The target was a hemerythrin-like domain-containing protein from Thermobifida fusca.

Target sequence: MSDNAKVRFGDKLVQVHNELRSWIRAIQEEIEEFLDERDKLDSGEKTVPTLAYQLRKNCLDFCHQLHGHHVTEDERFFPALEEQFPELRPQLERMRQEHTVVADLISRIRATVSEAGDGDAEKTKKELASLVALLEDHLDYEEKYIVEAMNNLPSTV

Starting minibinder sequence: SNRNIIIIAFYLFFFPFYFKRKKNNSGFTFEEILEKFLEEFEDEFGDELSDEEIEELVEELEELFG

The two are predicted to dock like this:
């Protein structure tokens, strides 16, 4: 690190992104496990209600945190980047647009998770797979274009 | 001295995922955590937020992540 006194916000952003990636993948594994266990049990009286509750809560918590992450980027990160690095404006505009697509997927997942029954779990699995695909590309795009710029934001007074 | 930079650092330092994993059994508000953050990073940022700015930040974070 050539400027040892700076806080490297871009490196921290990557860490946050990796936690989001890990969290959504864990949710995918939970949904698969839930569907597999339901099929094996057939009777359904053992653990199904408890697993469905924990899965629902984890999905809703993830959606809530992802939404807050993107709002913080739109309202705080991107304006600071635009001020310091106006050449990034086209890329930041695309990222904001992608946040709206993510918000739509989040809204659909929230609606699906709030419903009961087997159809909700399968529908949730499909919507989550769409979100995972979009999020992976979106996070990769952000890391390609803004990590170094974030590392160069002023962090001293 | 950019207030926005301080908020960015706070968000990145206290990413709500870790915050929500039940680390806080009780007792710590967003305001208390923000004050602890500002004490830890006083040298990097140099300025303290006013009481009003702290209150506004706490409200924003609670709305987004609470």
């Amino acid at each position: 690190m050539s400027d040892n006194a700076k806080v490297r916000f871009g490196d921290k952003l990557v860490q946050v992104h990796n936690e989001l990636r890990s969290w959504i993948r864990a949710i995918q594994e939970e949904i698969e496990e839930f569907l597999d266990e339901r099929d094996k049990l057939d009777s359904g009286e053992k653990t199904v209600p408890t697993l469905a509750y924990q899965l629902r809560k984890n999905c809703l918590d993830f959606c809530h945190q992802l939404h807050g992450h993107h709002v913080t980027e739109d309202e705080r990160f991107f304006p600071a980047l635009e001020e310091q690095f106006p050449e990034l404006r086209p890329q930041l505009e695309r990222m904001r647009q992608e946040h709206t697509v993510v918000a739509d997927l989040i809204s659909r997942i929230r609606a699906t998770v709030s419903e009961a029954g087997d159809g909700d779990a399968e529908k949730t699995k499909k919507e989550l797979a769409s979100l995972v695909a979009l999020l992976e590309d979106h996070l990769d795009y952000e890391e390609k274009y803004i990590v170094e710029a974030m590392n160069n934001l002023p962090s001293t007074v | 001295s950019n207030r926005n930079i301080i908020i960015i650092a706070f968000y990145l330092f206290f990413f709500p995922f870790y915050f929500k994993r039940k680390k806080n059994n009780s007792g710590f508000t967003f305001e208390e955590i923000l004050e602890k953050f500002l004490e830890e990073f006083e040298d990097e940022f140099g300025d303290e937020l006013s009481d009003e700015e702290i209150e506004e930040l706490v409200e924003e974070l609670e709305e987004l992540f609470g």

All structures were predicted, and every statement about binding rests on their computed interface scores rather than on measurement.

Round 1 swapped binder Ile5 to Leu and Glu44 to Pro, and the modelled interface deteriorated sharply. Ile5, in the first helix, had rested against target Phe9 and Leu153, whereas Glu44 only grazed target Val7. The variant could not be placed reliably. Proline may have disrupted the second helix, although neither swap was tested alone.

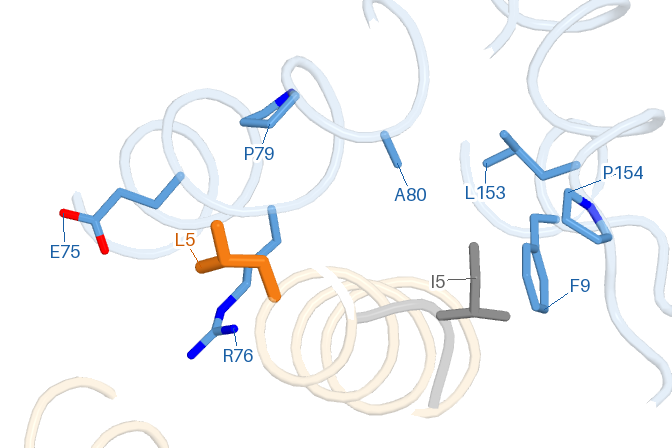
Ile5 to Leu near target Phe9, Leu153 and Pro154, with the old side chain gray, the new one orange and target residues blue. Each close-up shows one of several predicted models, with close polar atoms joined by dashes; the text goes by what most predictions agree on, which may be fewer bonds.

In round 2, Leu12 to Pro and Tyr18 to Ile scored far below the running best, with no dependable pose. Tyr18 had lacked a steady partner, but Leu12 had nestled among target Phe9, Lys12, Leu13 and Phe77. Proline there plausibly both reduced the hydrophobic contact and distorted the first helix.

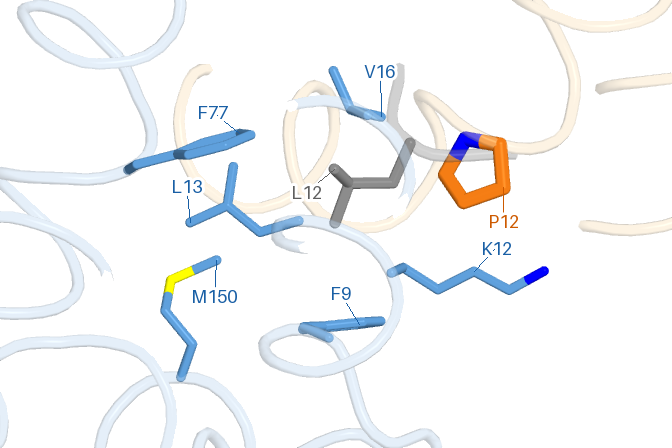
Leu12 to Pro among target Phe9, Lys12, Leu13 and Phe77.

Round 3 combined Arg3 to Lys with Pro16 to Ile and came out far behind in the prediction. Lysine retained the positive charge that Arg3 had held near target Arg76, and Pro16 had made no consistent contact. The position of the variant was uncertain, and the old contacts did not explain the loss.

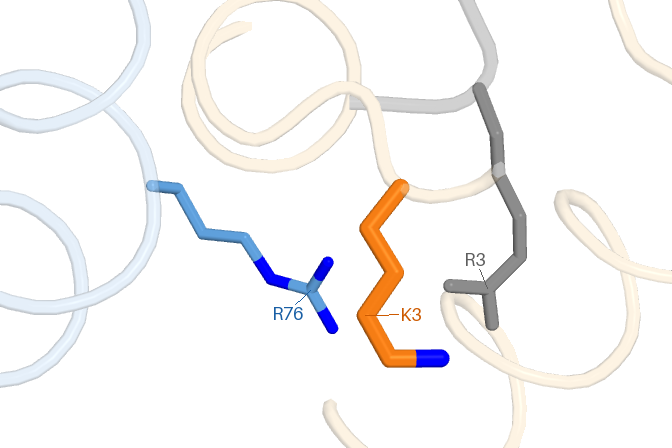
Arg3 to Lys beside target Arg76.

Asn4 to Glu, in round 4, was inferior by the score and gave no reliable pose. Asn4 had lain against target Arg76 and hydrogen-bonded to its backbone. Glutamate is longer and cannot donate such a bond, which may have outweighed any attraction to the arginine.

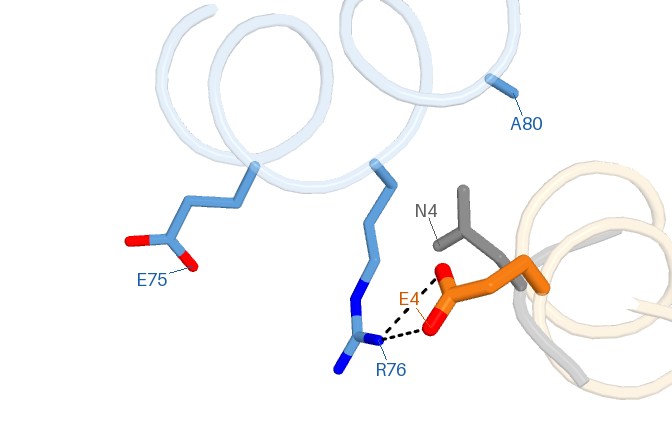
Asn4 to Glu near target Glu75, Arg76 and Ala80.

With Phe17 to Trp and Glu60 to Lys, the round 5 design was much less likely to bind, by the model, and its placement was unresolved. Phe17 had no regular partner, while Glu60, in the third helix, had formed a salt bridge with target Arg76 close to target Glu75. Lysine might have repelled the arginine, but the bulkier tryptophan could also have contributed.

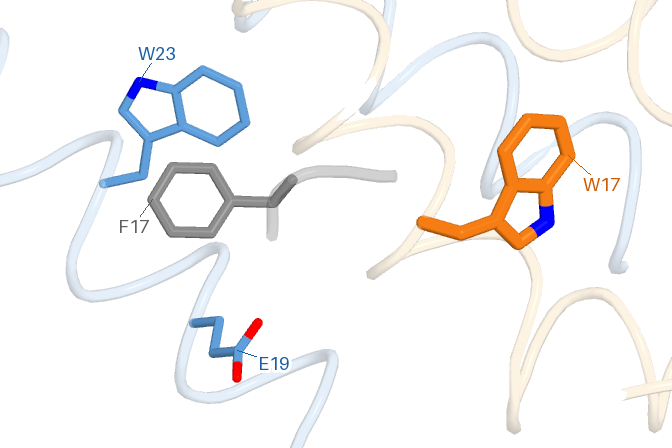
Phe17 to Trp, shown with target Glu19 and Trp23.

Round 6 introduced Asn4 to Tyr and Tyr18 to Asn, and scored well below the running best. No trustworthy pose emerged. Like glutamate, tyrosine probably could not reproduce the fit of the small amide against target Arg76, though an effect of the swap at position 18 was not excluded.

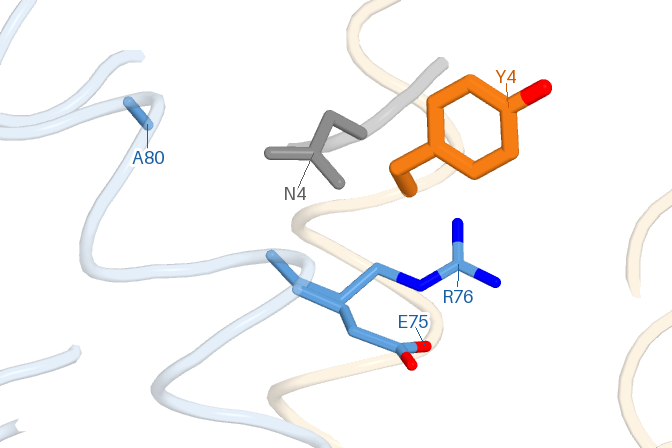
Asn4 to Tyr near target Glu75, Arg76 and Ala80.

Phe19 to Ile, in round 7, left the score essentially unchanged. Where phenylalanine had made no steady contact, isoleucine met target Trp23, and binder Ile6 and Phe45 reached target Val157. These added hydrophobic contacts brought no clear advantage, and the starting design remained the running best.

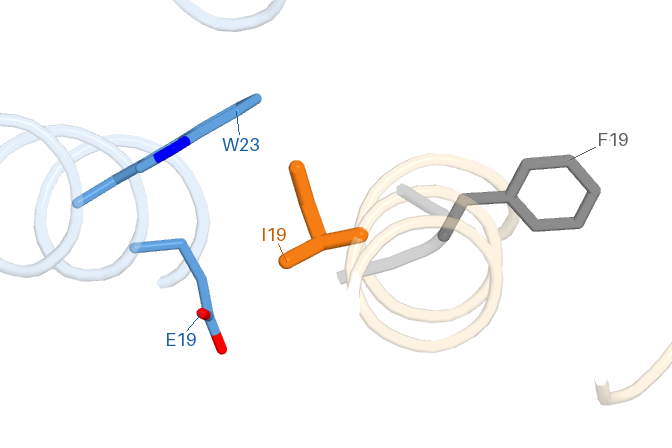
Phe19 to Ile beside target Glu19 and Trp23.

Round 8 paired Phe19 to Ile with Glu63 to Ile, and the modelled interface improved. Ile19 lay against target Glu19 and Trp23, binder Tyr18 and Lys22 also gathered at that tryptophan, and Tyr18 reached target Gln65. Glu63 had brushed target His64, while Ile63 had no stable partner. Because Ile19 alone had been neutral, the gain appeared to require Ile63, perhaps through an indirect effect on the binder's fold. Both swaps were carried forward.

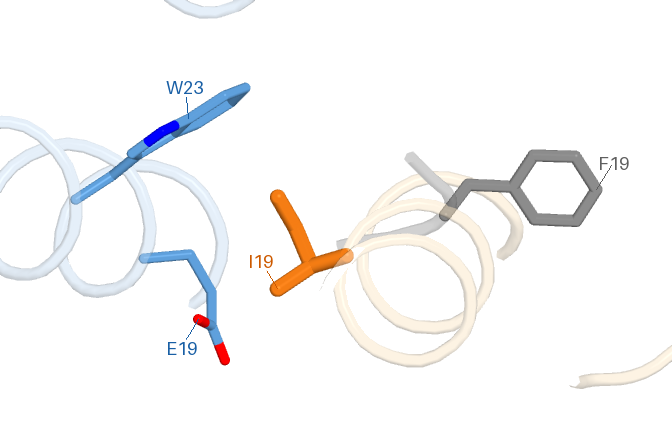
Phe19 to Ile with target Glu19 and Trp23.

In round 9, Leu64 to Ala and Phe65 to Ile were markedly inferior by the score, and the pose became uncertain. Neither residue held a steady target contact in the running best, so lost contacts offered no explanation. These large side chains may have supported the end of the third helix.

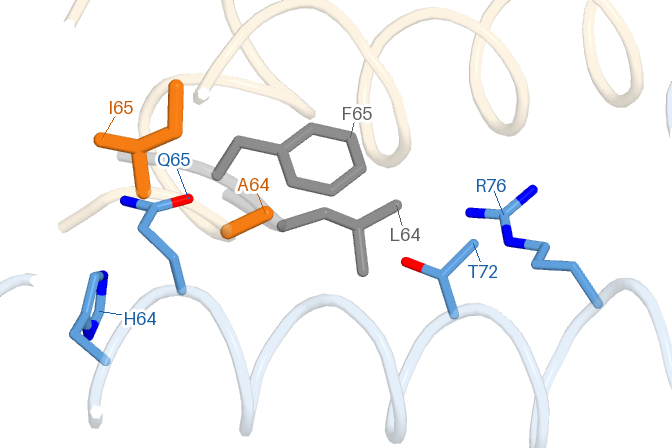
Leu64 to Ala and Phe65 to Ile near target His64, Gln65, Thr72 and Arg76.

Tyr11 to Ile and Leu12 to Trp put round 10 far behind in the prediction, without a credible pose. Tyr11 had hydrogen-bonded to target His69 and pressed against target Thr72 and Phe77. Isoleucine lacks both its ring and its hydroxyl, while tryptophan may have overfilled the space Leu12 occupied by target Phe9 and Phe77. Either swap could have been responsible.

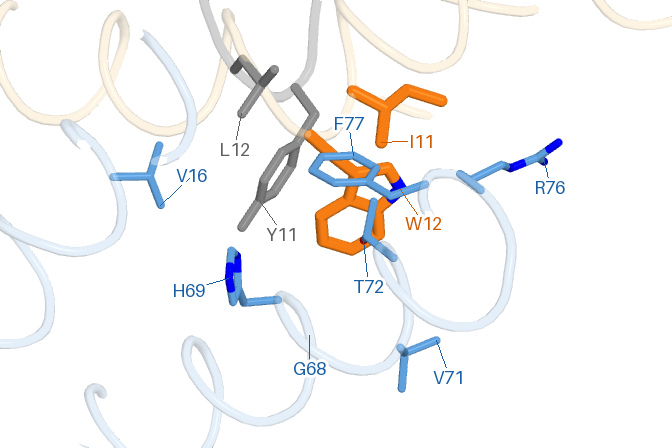
Tyr11 to Ile and Leu12 to Trp near target Val16, His69, Thr72 and Phe77.

Round 11 changed Glu60 to Val, which scored far above the running best and was kept. Valine made no steady target contact, but binder Glu56 took over the salt bridge to target Arg76, and Ile63 and Leu64 gained backbone hydrogen bonds to target His64. Asn4 lost its bond to the backbone of target Arg76, though it still engaged the residue. A small, neutral side chain at position 60 apparently let the third helix settle more favorably without placing a positive charge near the arginine.

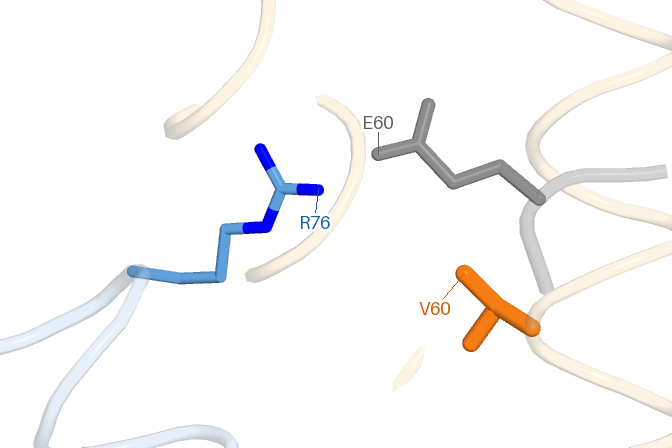
Glu60 to Val beside target Arg76.

After Phe13 to Glu and Pro16 to Ala in round 12, the modelled interface deteriorated greatly. Neither original residue had touched the target consistently. Glu13 formed a salt bridge with target Lys12, and Ala16 skimmed target Lys12, Gln15 and Val16. However, the binder shifted, separating Asn4 from target Arg76 and Phe15 from target Glu19.

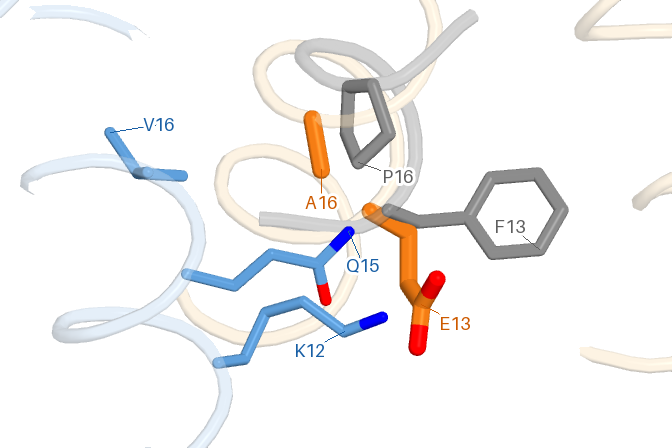
Phe13 to Glu and Pro16 to Ala near target Lys12, Gln15 and Val16.

Round 13 tested Pro16 to Ala alone, and this design too was far less likely to bind, by the model. Alanine again made only glancing contacts, while Asn4, Phe15 and Tyr18 lost their packing against target Arg76, Glu19 and Trp23, respectively. This swap was thus sufficient for a large loss. Proline probably shaped the first helix so that residues on both sides of it could reach the target, which would also fit the result with isoleucine in round 3.

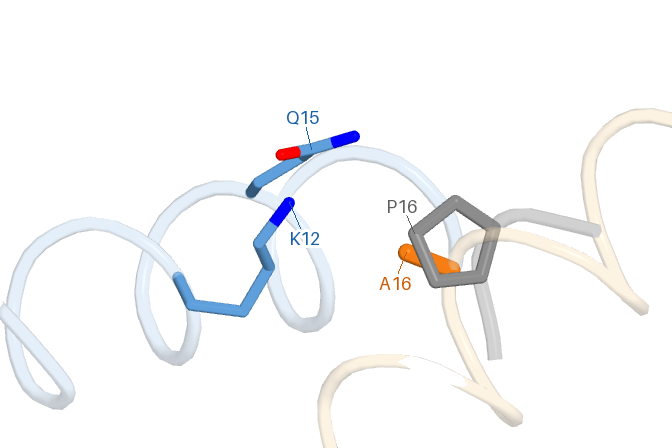
Pro16 to Ala near target Lys12 and Gln15.

In round 14, Lys23 to Ala and Leu64 to Met scored far below the running best and yielded no convincing pose. Lys23 had formed a salt bridge with target Glu19, which alanine cannot make. Leu64 had by then come to rest on target Gly68, with backbone hydrogen bonds to target His64 and Gln65. Flexible methionine may have held this arrangement less well, but the two effects were not separable.

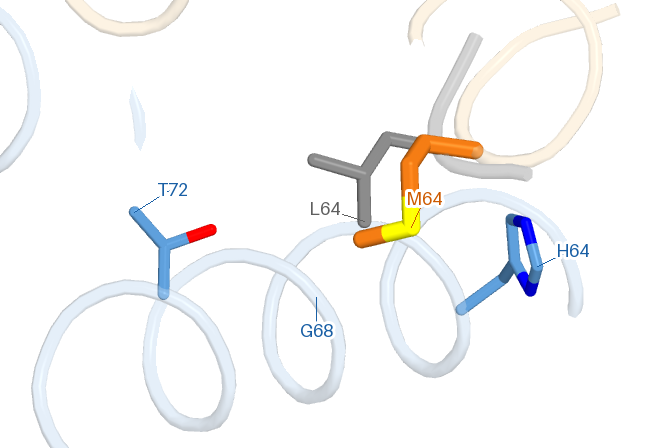
Leu64 to Met near target His64, Gly68 and Thr72.

Lys23 to His, in round 15, came out behind in the prediction. The salt bridge to target Glu19 disappeared, and histidine found no lasting replacement. Since histidine is shorter and mostly uncharged, this result, like that with alanine, suggested that the position benefited from a long, positive side chain.

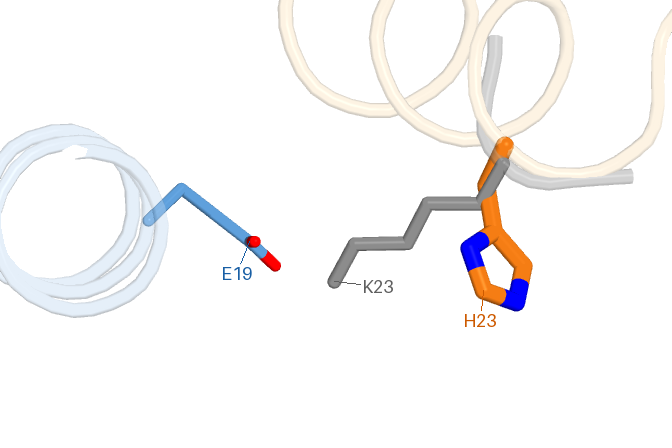
Lys23 to His beside target Glu19.

Round 16 combined Phe45 to Asn with Phe65 to Met; the design was superior by the score, and both swaps were retained. Phe45, in the second helix, had lain against target Met1, Ser155, Thr156 and Val157. Asn45 instead met target Thr156 and hydrogen-bonded to its backbone, an interaction suited to an exposed loop. Phe65 had contacted target Gln65, whereas Met65 only brushed target His64. Elsewhere, binder Ile5 reached target Pro154, Ala9 reached target Val157, and Lys22 hydrogen-bonded to target Asn58. Neither swap could be credited individually.

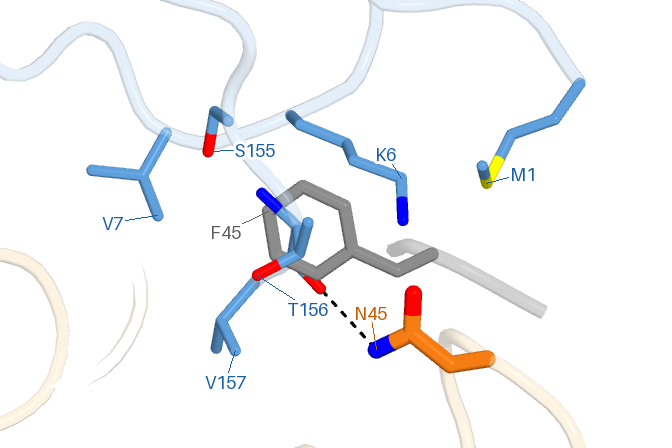
Phe45 to Asn near target Met1, Ser155, Thr156 and Val157.

The round 16 design was the best overall. It scored far above the start, had a confidently predicted interface, and carried Phe19 to Ile, Phe45 to Asn, Glu60 to Val, Glu63 to Ile and Phe65 to Met.

Final sequence: SNRNIIIIAFYLFFFPFYIKRKKNNSGFTFEEILEKFLEEFEDENGDELSDEEIEELVEVLEILMG

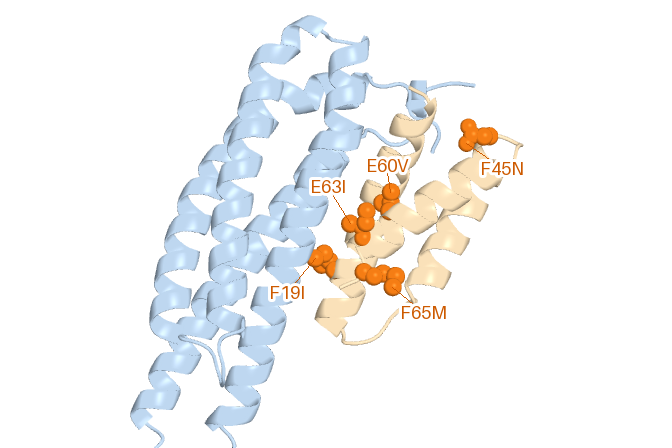
The final complex, with the target pale blue, the binder pale orange and side chains that differ from the start as orange spheres.

For this target, the predictions favored a hydrophobic first helix, with Ile5, Ile8, Ala9 and Leu12 around target Phe9, Tyr11 at target His69 and Phe77, Phe15 at target Val16 and Leu20, and Tyr18 and Ile19 at target Trp23. They favored polar partners around this core: a small amide at position 4 and an acid at 56 for target Arg76, and lysines at 22 and 23 for target Asp61 and Glu19. The preferred design also had Pro16, neutral Val60 and Ile63, Leu64 against target Gly68, and, less certainly, Asn45 at the target's terminal loop. The clearest changes to avoid were replacing Pro16, putting glutamate at position 4 and removing the charge at 23. Paired swaps also argued against new helical prolines, lysine at 60 and replacement of Tyr11, Leu12 or Leu64.